Biochemist: The target is a DinB family protein from Chitinophaga: MFYPSLSERLHTQHQALPQLIQPLTQEQLLQQPRPGTWSIQENLAHLVSYQPQFLSRLHRILDTPDPLFERYVGDEDPVFLYWRRQSADTLLHELEADRQQIIALLQGLRPEQLQRTGTHMHYGRLTVQDWTEFFLLHEAHHLFTIFKLAHKR

The starting minibinder is: DEEEDEEEILEELLEKFSDVDPPALKKLIKILKKFIDFFGESGERFDTEDRRILDAILEVLQELLREKEQ

Computed backbone of the complex, before any changes:
């Protein structure tokens, strides 16, 4: 399995979101800080839509030797457009449910499966551990953005 | 103060990496550098404030690595 701090972040990093979002009104959630810049709602919806992409990438790595991955463009993904319109409570529920699927998949891997790689066209050849770190760094960036937006009201 | 809140967040993030082994921390730093480079090329959605925040996180991780290797 992963080293302890990676495992801890995988299990707990997203759990900051309910506390950040619960006290906010619908208006605060939907407010874009500038034209073309995502609101809190859109950042959250992006995180929700991204988890199936990460899960799909993990499955490909397990099924195919070193698959090549192109950049994910979330703005045009119908999944993102769907989640953007859902309530914040629904988004938080879906985020947690998909996270548990990701955790279950990663916890079930044998040591030889953890050594498998996938190559991102820009980030290079990454092991399952590296892909998981990338997933959590991407999430952390959006969490920090949400935090800043929640505190600027 | 917004600057004081930001430092507090960075300290909390640093605690979540405190037990990361140096080889793993080096990999994390390499991944973050690539993420910053390509994310800044990904579109206008990634602004100068986002870059500043990620650079601050990078500096914290680099300092942590130096401390662990002493």
């Amino acid at each position: 399995m992963f080293y302890p701090s990676l495992s801890e972040r995988l299990h707990t990093q997203h759990q900051a979101l309910p506390q950040l979002i619960q006290p906010l009104t619908q208006e605060q959630l939907l407010q874009q800080p500038r034209p073309g810049t995502w609101s809190i709602q859109e950042n959250l919806a992006h995180l929700v839509s991204y988890q199936p992409q990460f899960l799909s990438r993990l499955h490909r790595i397990l099924d195919t030797p070193d698959p090549l991955f192109e950049r994910y463009v979330g703005d045009e993904d119908p999944v993102f457009l769907y989640w953007r319109r859902q309530s914040a409570d629904t988004l938080l529920h879906e985020l947690e449910a998909d996270r548990q699927q990701i955790i279950a998949l990663l916890q079930g891997l044998r040591p030889e499966q953890l050594q498998r790689t996938g190559t991102h066209m820009h980030y290079g050849r990454l092991t399952v551990q590296d892909w998981t770190e990338f997933f959590l760094l991407h999430e952390a960036h959006h969490l920090f953005t949400i935090f800043k937006l929640a505190h600027k009201r | 103060d917004e600057e004081e809140d930001e430092e507090e967040i960075l300290e909390e993030l640093l605690e979540k990496f405190s037990d990361v082994d140096p080889p793993a921390l080096k990999k994390l730093i390499k991944i973050l550098k690539k993420f910053i480079d390509f994310f800044g090329e990904s579109g206008e959605r990634f602004d100068t404030e986002d870059r500043r925040i990620l650079d601050a996180i990078l500096e914290v991780l680099q300092e942590l690595l130096r401390e662990k290797e002493q």

Structural biologist: All structures here are modeled, so every effect on binding is a prediction rather than a measurement.

Biochemist: What comes of changing the binder's isoleucine 9 to phenylalanine, glutamate 41 to aspartate and serine 42 to glycine?

Structural biologist: A predicted gain, which sets the baseline. The starting design has no reliable placement. Now Phe9, in helix 1, rests against target Phe144, and the backbone of loop residue Gly42 hydrogen-bonds to target Arg71. Asp41 has no stable partner. Aromatic packing and loop flexibility could both help.

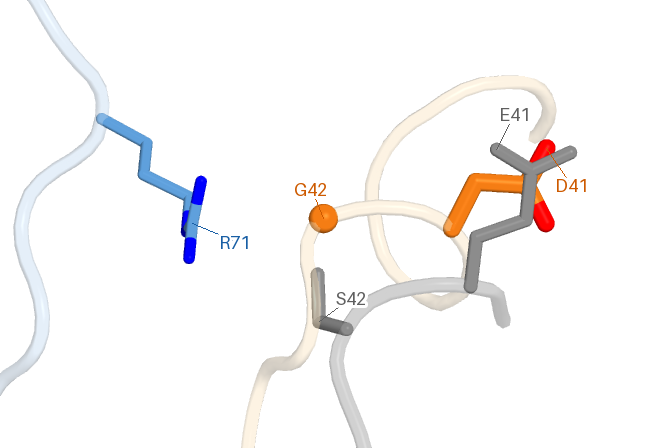
Glutamate 41 to aspartate and serine 42 to glycine near target Arg71, with old side chains gray, new ones orange and target residues blue. Throughout, dashed lines are the polar contacts of just the one model drawn; the text counts only contacts that most of the models share.

Biochemist: And phenylalanine 17 to glutamine with glutamate 44 to valine?

Structural biologist: Predicted binding is reduced, and the placement becomes uncertain. In the baseline, Phe17 in helix 1 lies against target Arg9, while loop residue Glu44 grazes target Arg71 and Tyr72. Either edit could be responsible.

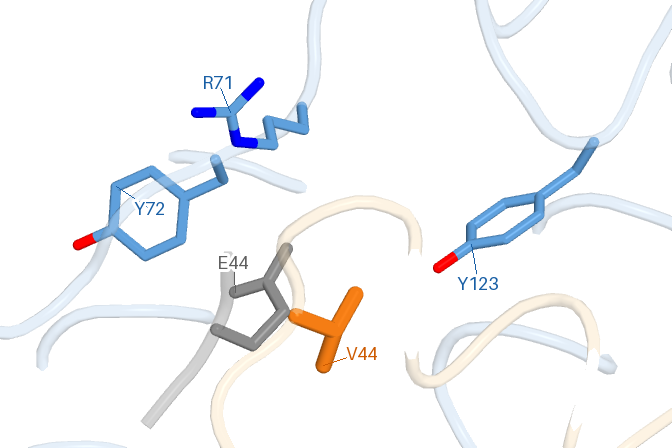
Glutamate 44 to valine, overlaid on the earlier pose, with target Arg71, Tyr72 and Tyr123.

Biochemist: Phenylalanine 38 to methionine, plus arginine 45 to tyrosine?

Structural biologist: A predicted loss, again without a dependable pose. Phe38 in helix 2 normally meets target His122, and Arg45 in the loop meets target Trp38. Both flat groups may suit those rings.

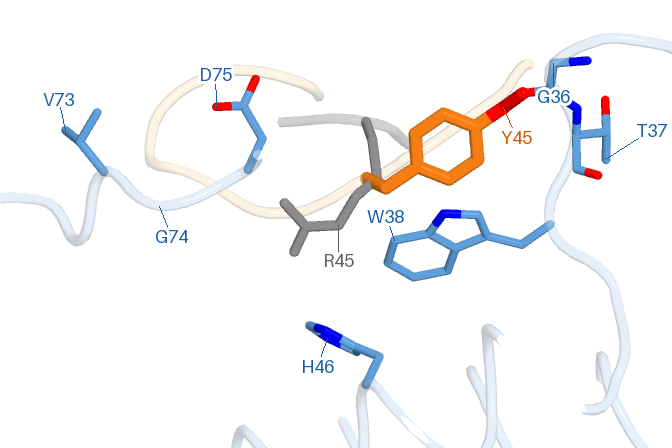
Arginine 45 to tyrosine near target Trp38 and Asp75.

Biochemist: What about arginine 45 to proline alone?

Structural biologist: Predicted binding is essentially unchanged, so the baseline stays. Proline also leans on target Trp38, suggesting that the positive charge is dispensable at this stage.

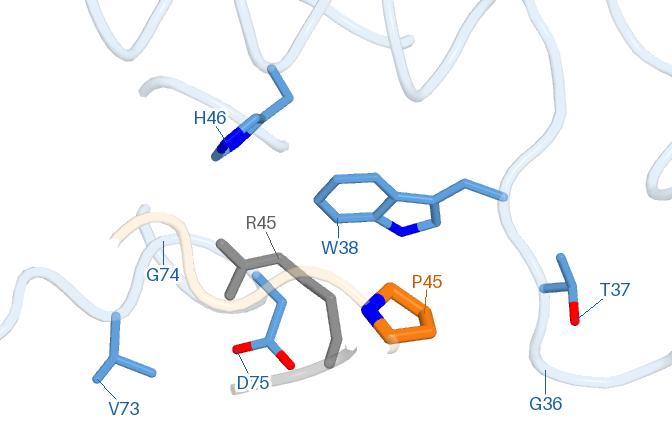
Arginine 45 to proline beside target Trp38.

Biochemist: Phenylalanine 39 to glutamate?

Structural biologist: A large predicted gain, and we keep it. This loop phenylalanine only brushes target Tyr123 and His138, and glutamate makes no lasting contact. However, binder Phe35 gains packing against target Leu137 and His141, and binder Lys34 bonds to the Tyr123 backbone. Removing a poorly used ring may let helix 2 settle.

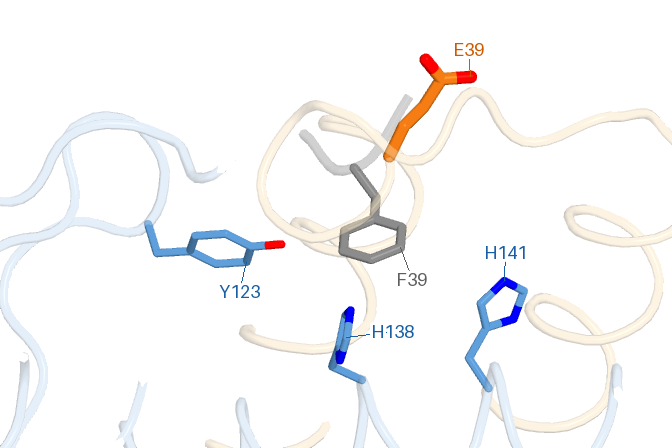
Phenylalanine 39 to glutamate with target Tyr123, His138 and His141.

Biochemist: Next, phenylalanine 35 to asparagine and phenylalanine 46 to leucine?

Structural biologist: They reduce predicted binding. From helix 2, Phe35 fills a patch formed by target Tyr123, Phe134, Leu137, His138 and His141, whereas asparagine offers just a hydrogen bond to Tyr123. In the loop, Leu46 loses phenylalanine's contact with His141, and the binder shifts.

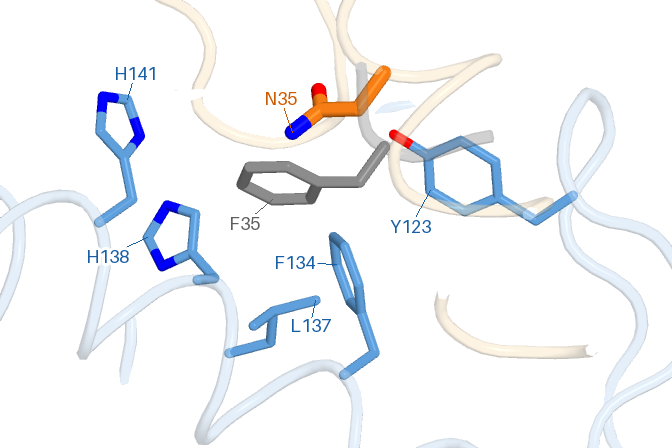
Phenylalanine 35 to asparagine with target Tyr123, Phe134, Leu137, His138 and His141.

Biochemist: Phenylalanine 35 to leucine, with arginine 52 to asparagine?

Structural biologist: The predicted loss is large. Leucine hardly reaches target Tyr123 and abandons the remaining patch, so hydrophobicity alone seems insufficient. Removing Arg52, in helix 3, from beside the like-charged target Lys148 does not rescue the design.

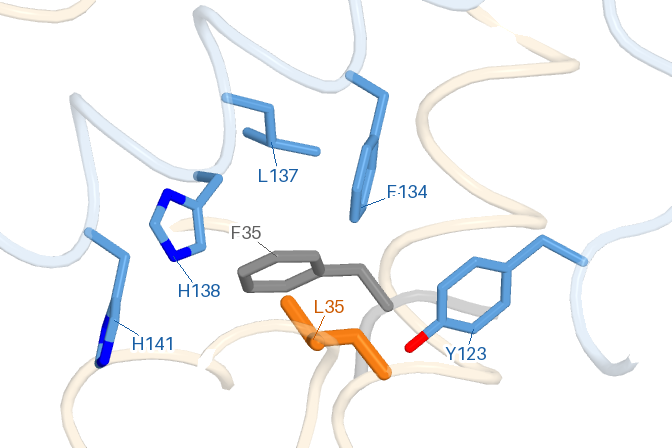
Phenylalanine 35 to leucine with target Tyr123, Phe134 and His141.

Biochemist: How do glutamate 6 to tryptophan and phenylalanine 17 to glutamine fare?

Structural biologist: Predicted binding falls sharply. In helix 1, Trp6 extends glutamate's contact with target Phe144 to Phe147 and Lys148, but Gln17 only skims target Arg9. Both rounds with Gln17 lose ground, hinting that the ring matters, though neither isolates it.

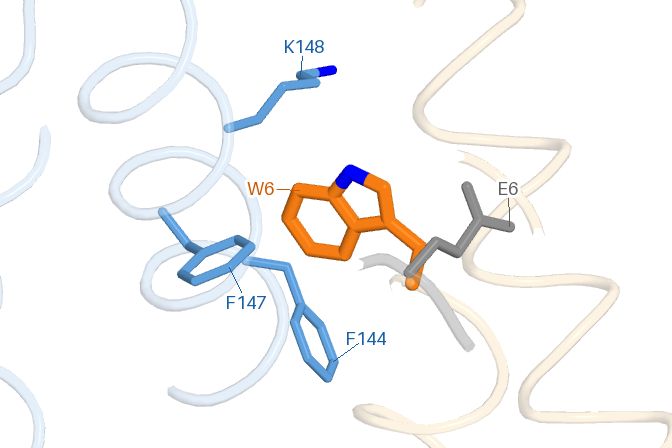
Glutamate 6 to tryptophan with target Phe144, Phe147 and Lys148.

Biochemist: Phenylalanine 9 to lysine, lysine 16 to isoleucine and glutamate 49 to tyrosine?

Structural biologist: A large predicted loss. Lys9 still meets target Phe144, but brings charge to an oily surface. Ile16, in helix 1, preserves lysine's contacts with target Ser5 and Arg9. Position 49, in helix 3, trades a salt bridge with target Lys148 for contacts with His138, His141 and His142 as the pose moves.

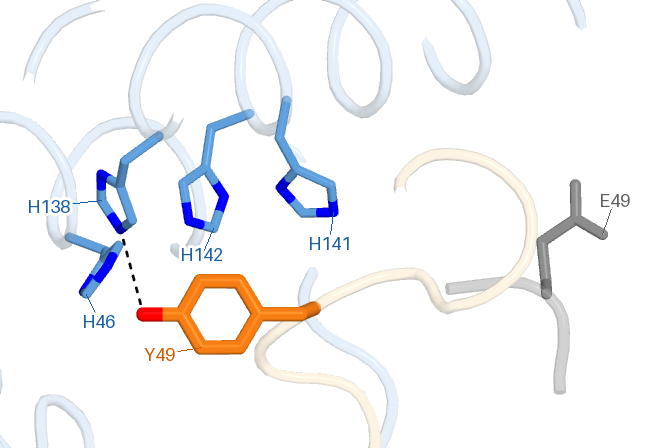
Glutamate 49 to tyrosine, with the old binder overlaid on the new pose, near target His138, His141 and His142.

Biochemist: Lysine 16 to phenylalanine and glutamate 49 to asparagine?

Structural biologist: Predicted binding is greatly reduced. Phe16 retains the old contacts and adds target Glu8, while neutral Asn49 cannot form the salt bridge to target Lys148. That missing charge pair is a plausible cause.

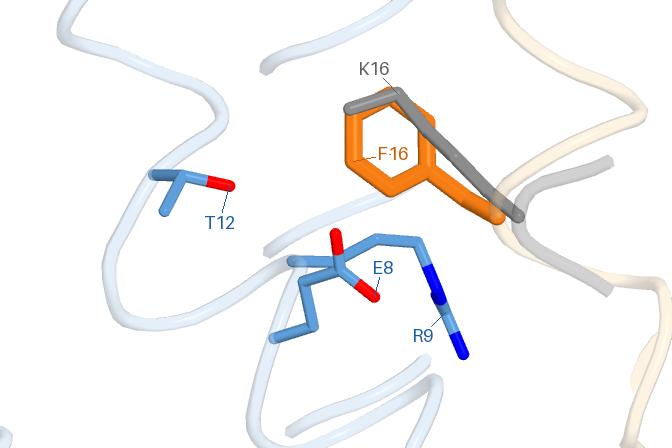
Lysine 16 to phenylalanine with target Glu8, Arg9 and Thr12.

Biochemist: Lysine 34 to alanine with phenylalanine 46 to histidine?

Structural biologist: That brings a predicted loss. Ala34, in helix 2, still touches target Tyr123 but cannot donate lysine's hydrogen bond to its backbone. His46 on the binder, like leucine earlier, fails to hold target His141.

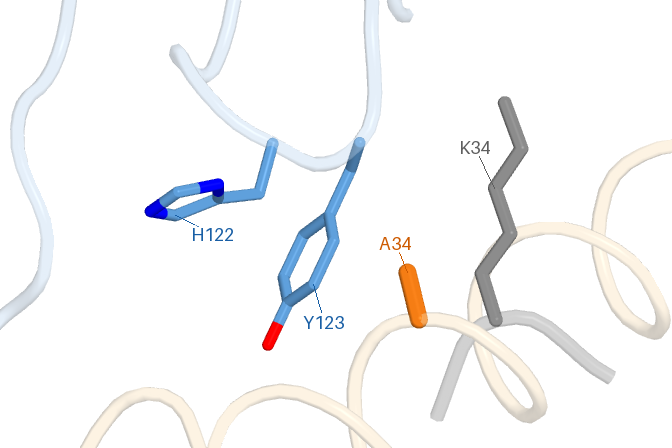
Lysine 34 to alanine with target His122 and Tyr123.

Biochemist: Valine 20 to isoleucine and phenylalanine 35 to tyrosine?

Structural biologist: Predicted binding improves, and both edits join the baseline. Loop residue Ile20 sits on target Tyr3, as valine does. Tyr35 keeps a ring against target Phe134, His138 and His141, and adds hydrogen bonds to His141 and the Tyr123 backbone. A ring with a polar tip seems suited to this mixed surface, although Ile20 may contribute.

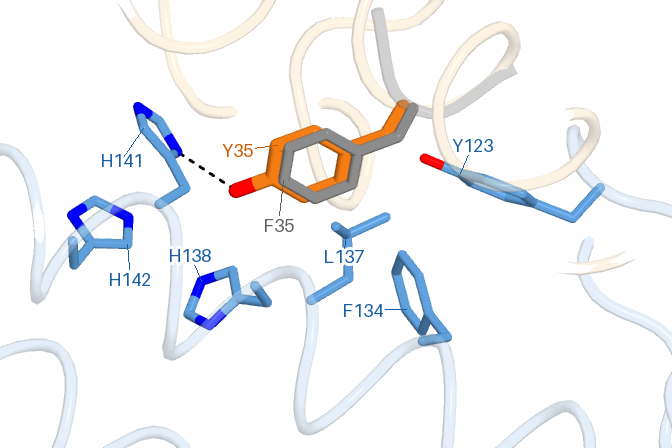
Phenylalanine 35 to tyrosine with target Tyr123, Phe134, His138 and His141.

Biochemist: Alanine 24 to asparagine and glycine 43 to aspartate?

Structural biologist: A predicted gain, also carried forward. Asn24, in helix 2, maintains contact with target Tyr3 and adds a hydrogen bond to Gln129. In the loop, Gly43 only skirts target residues 71 to 73, whereas aspartate hydrogen-bonds to target His46, His138 and His142. A carboxylate can accept bonds from several histidines, plausibly anchoring the loop.

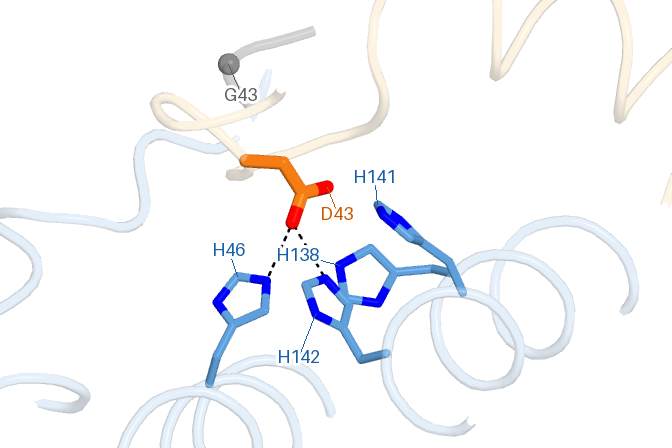
Glycine 43 to aspartate, with the old binder overlaid on the new pose, near target His46, His138 and His142.

Biochemist: Lysine 16 to glutamine and glutamate 44 to glutamine?

Structural biologist: Predicted binding drops. Gln16 lacks lysine's hydrogen bond to target Thr12. Glu44 bonds to the backbone of target Gly74 and Asp75, despite the nearby negative charge, but glutamine moves over to target Gly36 and Trp38. The original anchorage may be preferable.

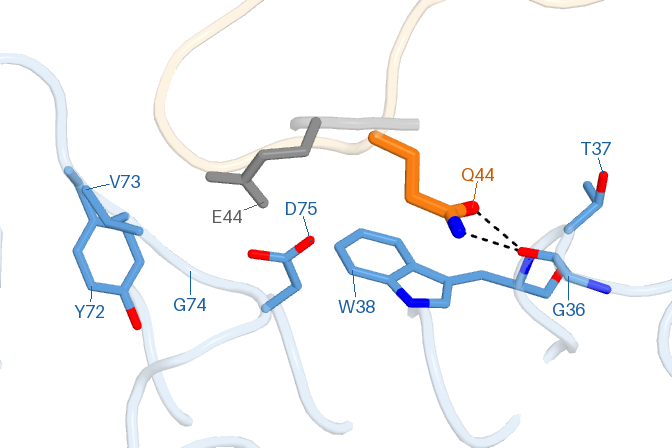
Glutamate 44 to glutamine with target Gly36, Trp38, Gly74 and Asp75.

Biochemist: Aspartate 50 to glutamate by itself?

Structural biologist: A large predicted loss. This helix 3 residue still hydrogen-bonds to target His141 but no longer nestles against it. Binder Asp41 and Glu44 also lose contacts, so the extra methylene may disturb the neighboring loop.

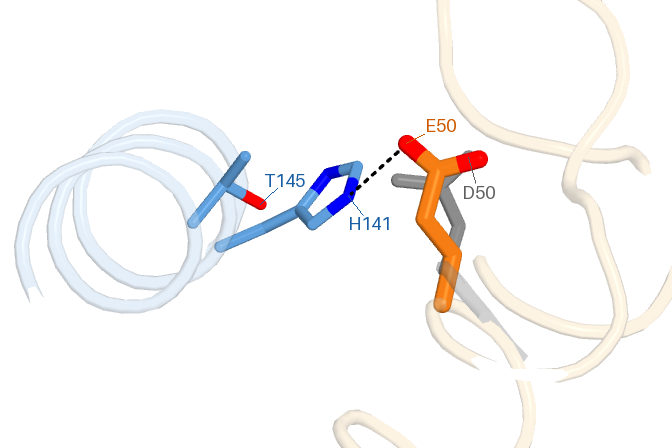
Aspartate 50 to glutamate with target His141 and Thr145.

Biochemist: And glutamate 49 to aspartate together with aspartate 50 to glutamate?

Structural biologist: Again, predicted binding is much reduced. Glu50 behaves as before, and Asp49 loses the salt bridge to target Lys148, probably because it is too short.

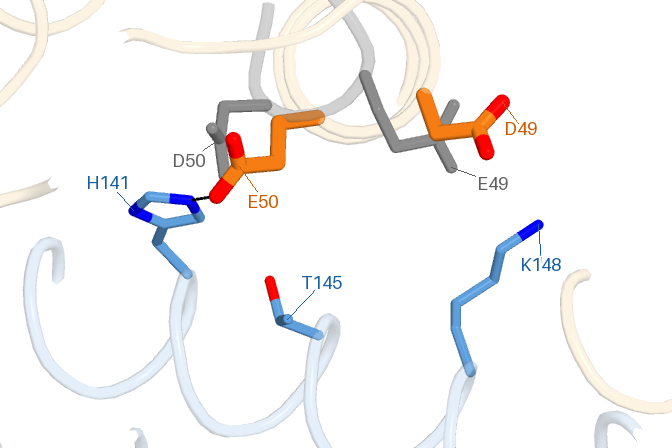
Glutamate 49 to aspartate and aspartate 50 to glutamate with target His141, Thr145 and Lys148.

Biochemist: Glutamate 44 to glutamine with aspartate 50 to glutamate?

Structural biologist: A predicted loss. Gln44 again turns toward target Gly36 and Trp38, and Glu50 scarcely meets target His141. The contacts don't explain why this is milder than Glu50 alone.

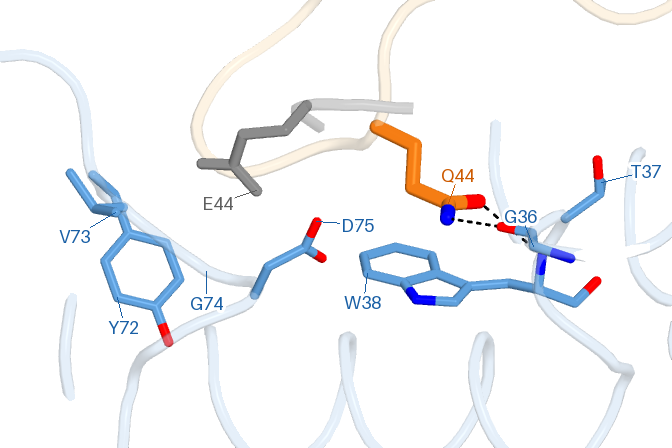
Glutamate 44 to glutamine with target Gly36, Trp38 and Asp75.

Biochemist: Lysine 16 to aspartate, arginine 45 to tyrosine and aspartate 50 to threonine?

Structural biologist: Together they lower predicted binding. Asp16 puts negative charge beside target Glu8. Tyr45 gives up arginine's contacts with target Gly36 and Trp38 and its salt bridge to Asp75. Thr50 touches target His141 without the hydrogen bond. Each could cost something.

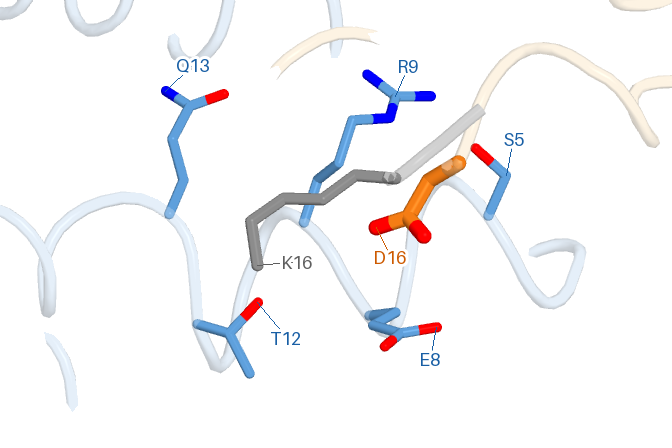
Lysine 16 to aspartate with target Ser5, Glu8, Arg9 and Thr12.

Biochemist: Lysine 27 to asparagine, aspartate 47 to tryptophan and leucine 54 to alanine?

Structural biologist: The predicted loss is large. In helix 2, Asn27 replaces a salt bridge to target Asp130 with a hydrogen bond. Trp47, in the loop, forfeits a salt bridge to target Arg34, and Ala54, in helix 3, no longer reaches target His141. Their shares can't be separated.

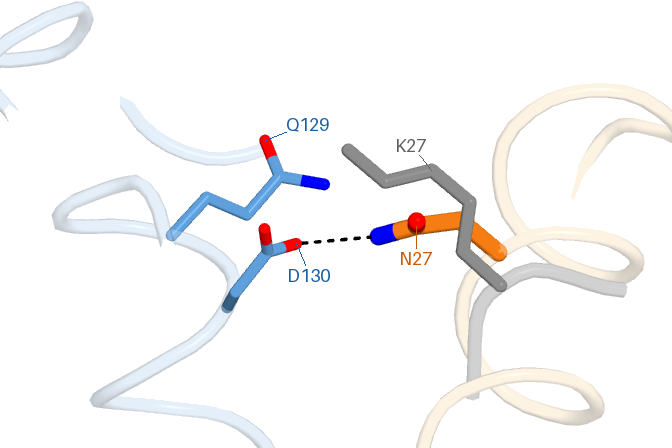
Lysine 27 to asparagine with target Gln129 and Asp130.

Biochemist: Which design comes out best overall?

Structural biologist: The baseline that gained Asn24 and Asp43. It has a confidently modeled interface and far better predicted binding than the start: DEEEDEEEFLEELLEKFSDIDPPNLKKLIKILKKYIDFEGDGDERFDTEDRRILDAILEVLQELLREKEQ

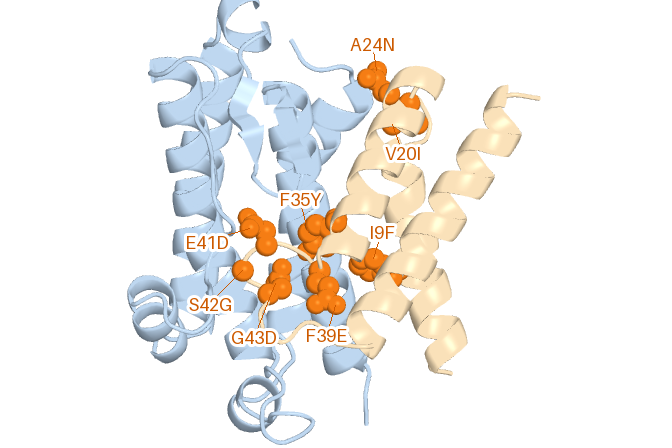
The final complex, with the target pale blue, the binder pale orange and side chains that differ from the start as orange spheres.

Biochemist: So what does this target want from a binder?

Structural biologist: The predictions favor aromatic packing surrounded by well-placed polar groups, though most edits are judged only in combination. On the binder, that means Phe9 against target Phe144, Phe17 against Arg9, Tyr35 against Phe134, His138 and His141, and Phe46 and Leu54 against His141.

They also favor a flexible, acidic binder loop, with Gly42 beside Asp43, which engages the target's histidines, and Glu44, which holds target backbone. Binder Lys34 supplies a hydrogen bond to target Tyr123, while Lys27, Arg45, Asp47 and Glu49 pair with the target's Asp130, Asp75, Arg34 and Lys148.

Avoid phenylalanine at binder position 39, smaller nonaromatic residues at 35, and neutralizing or shortening Glu49. Keep the short aspartate at 50, where even one extra methylene brings a large predicted loss.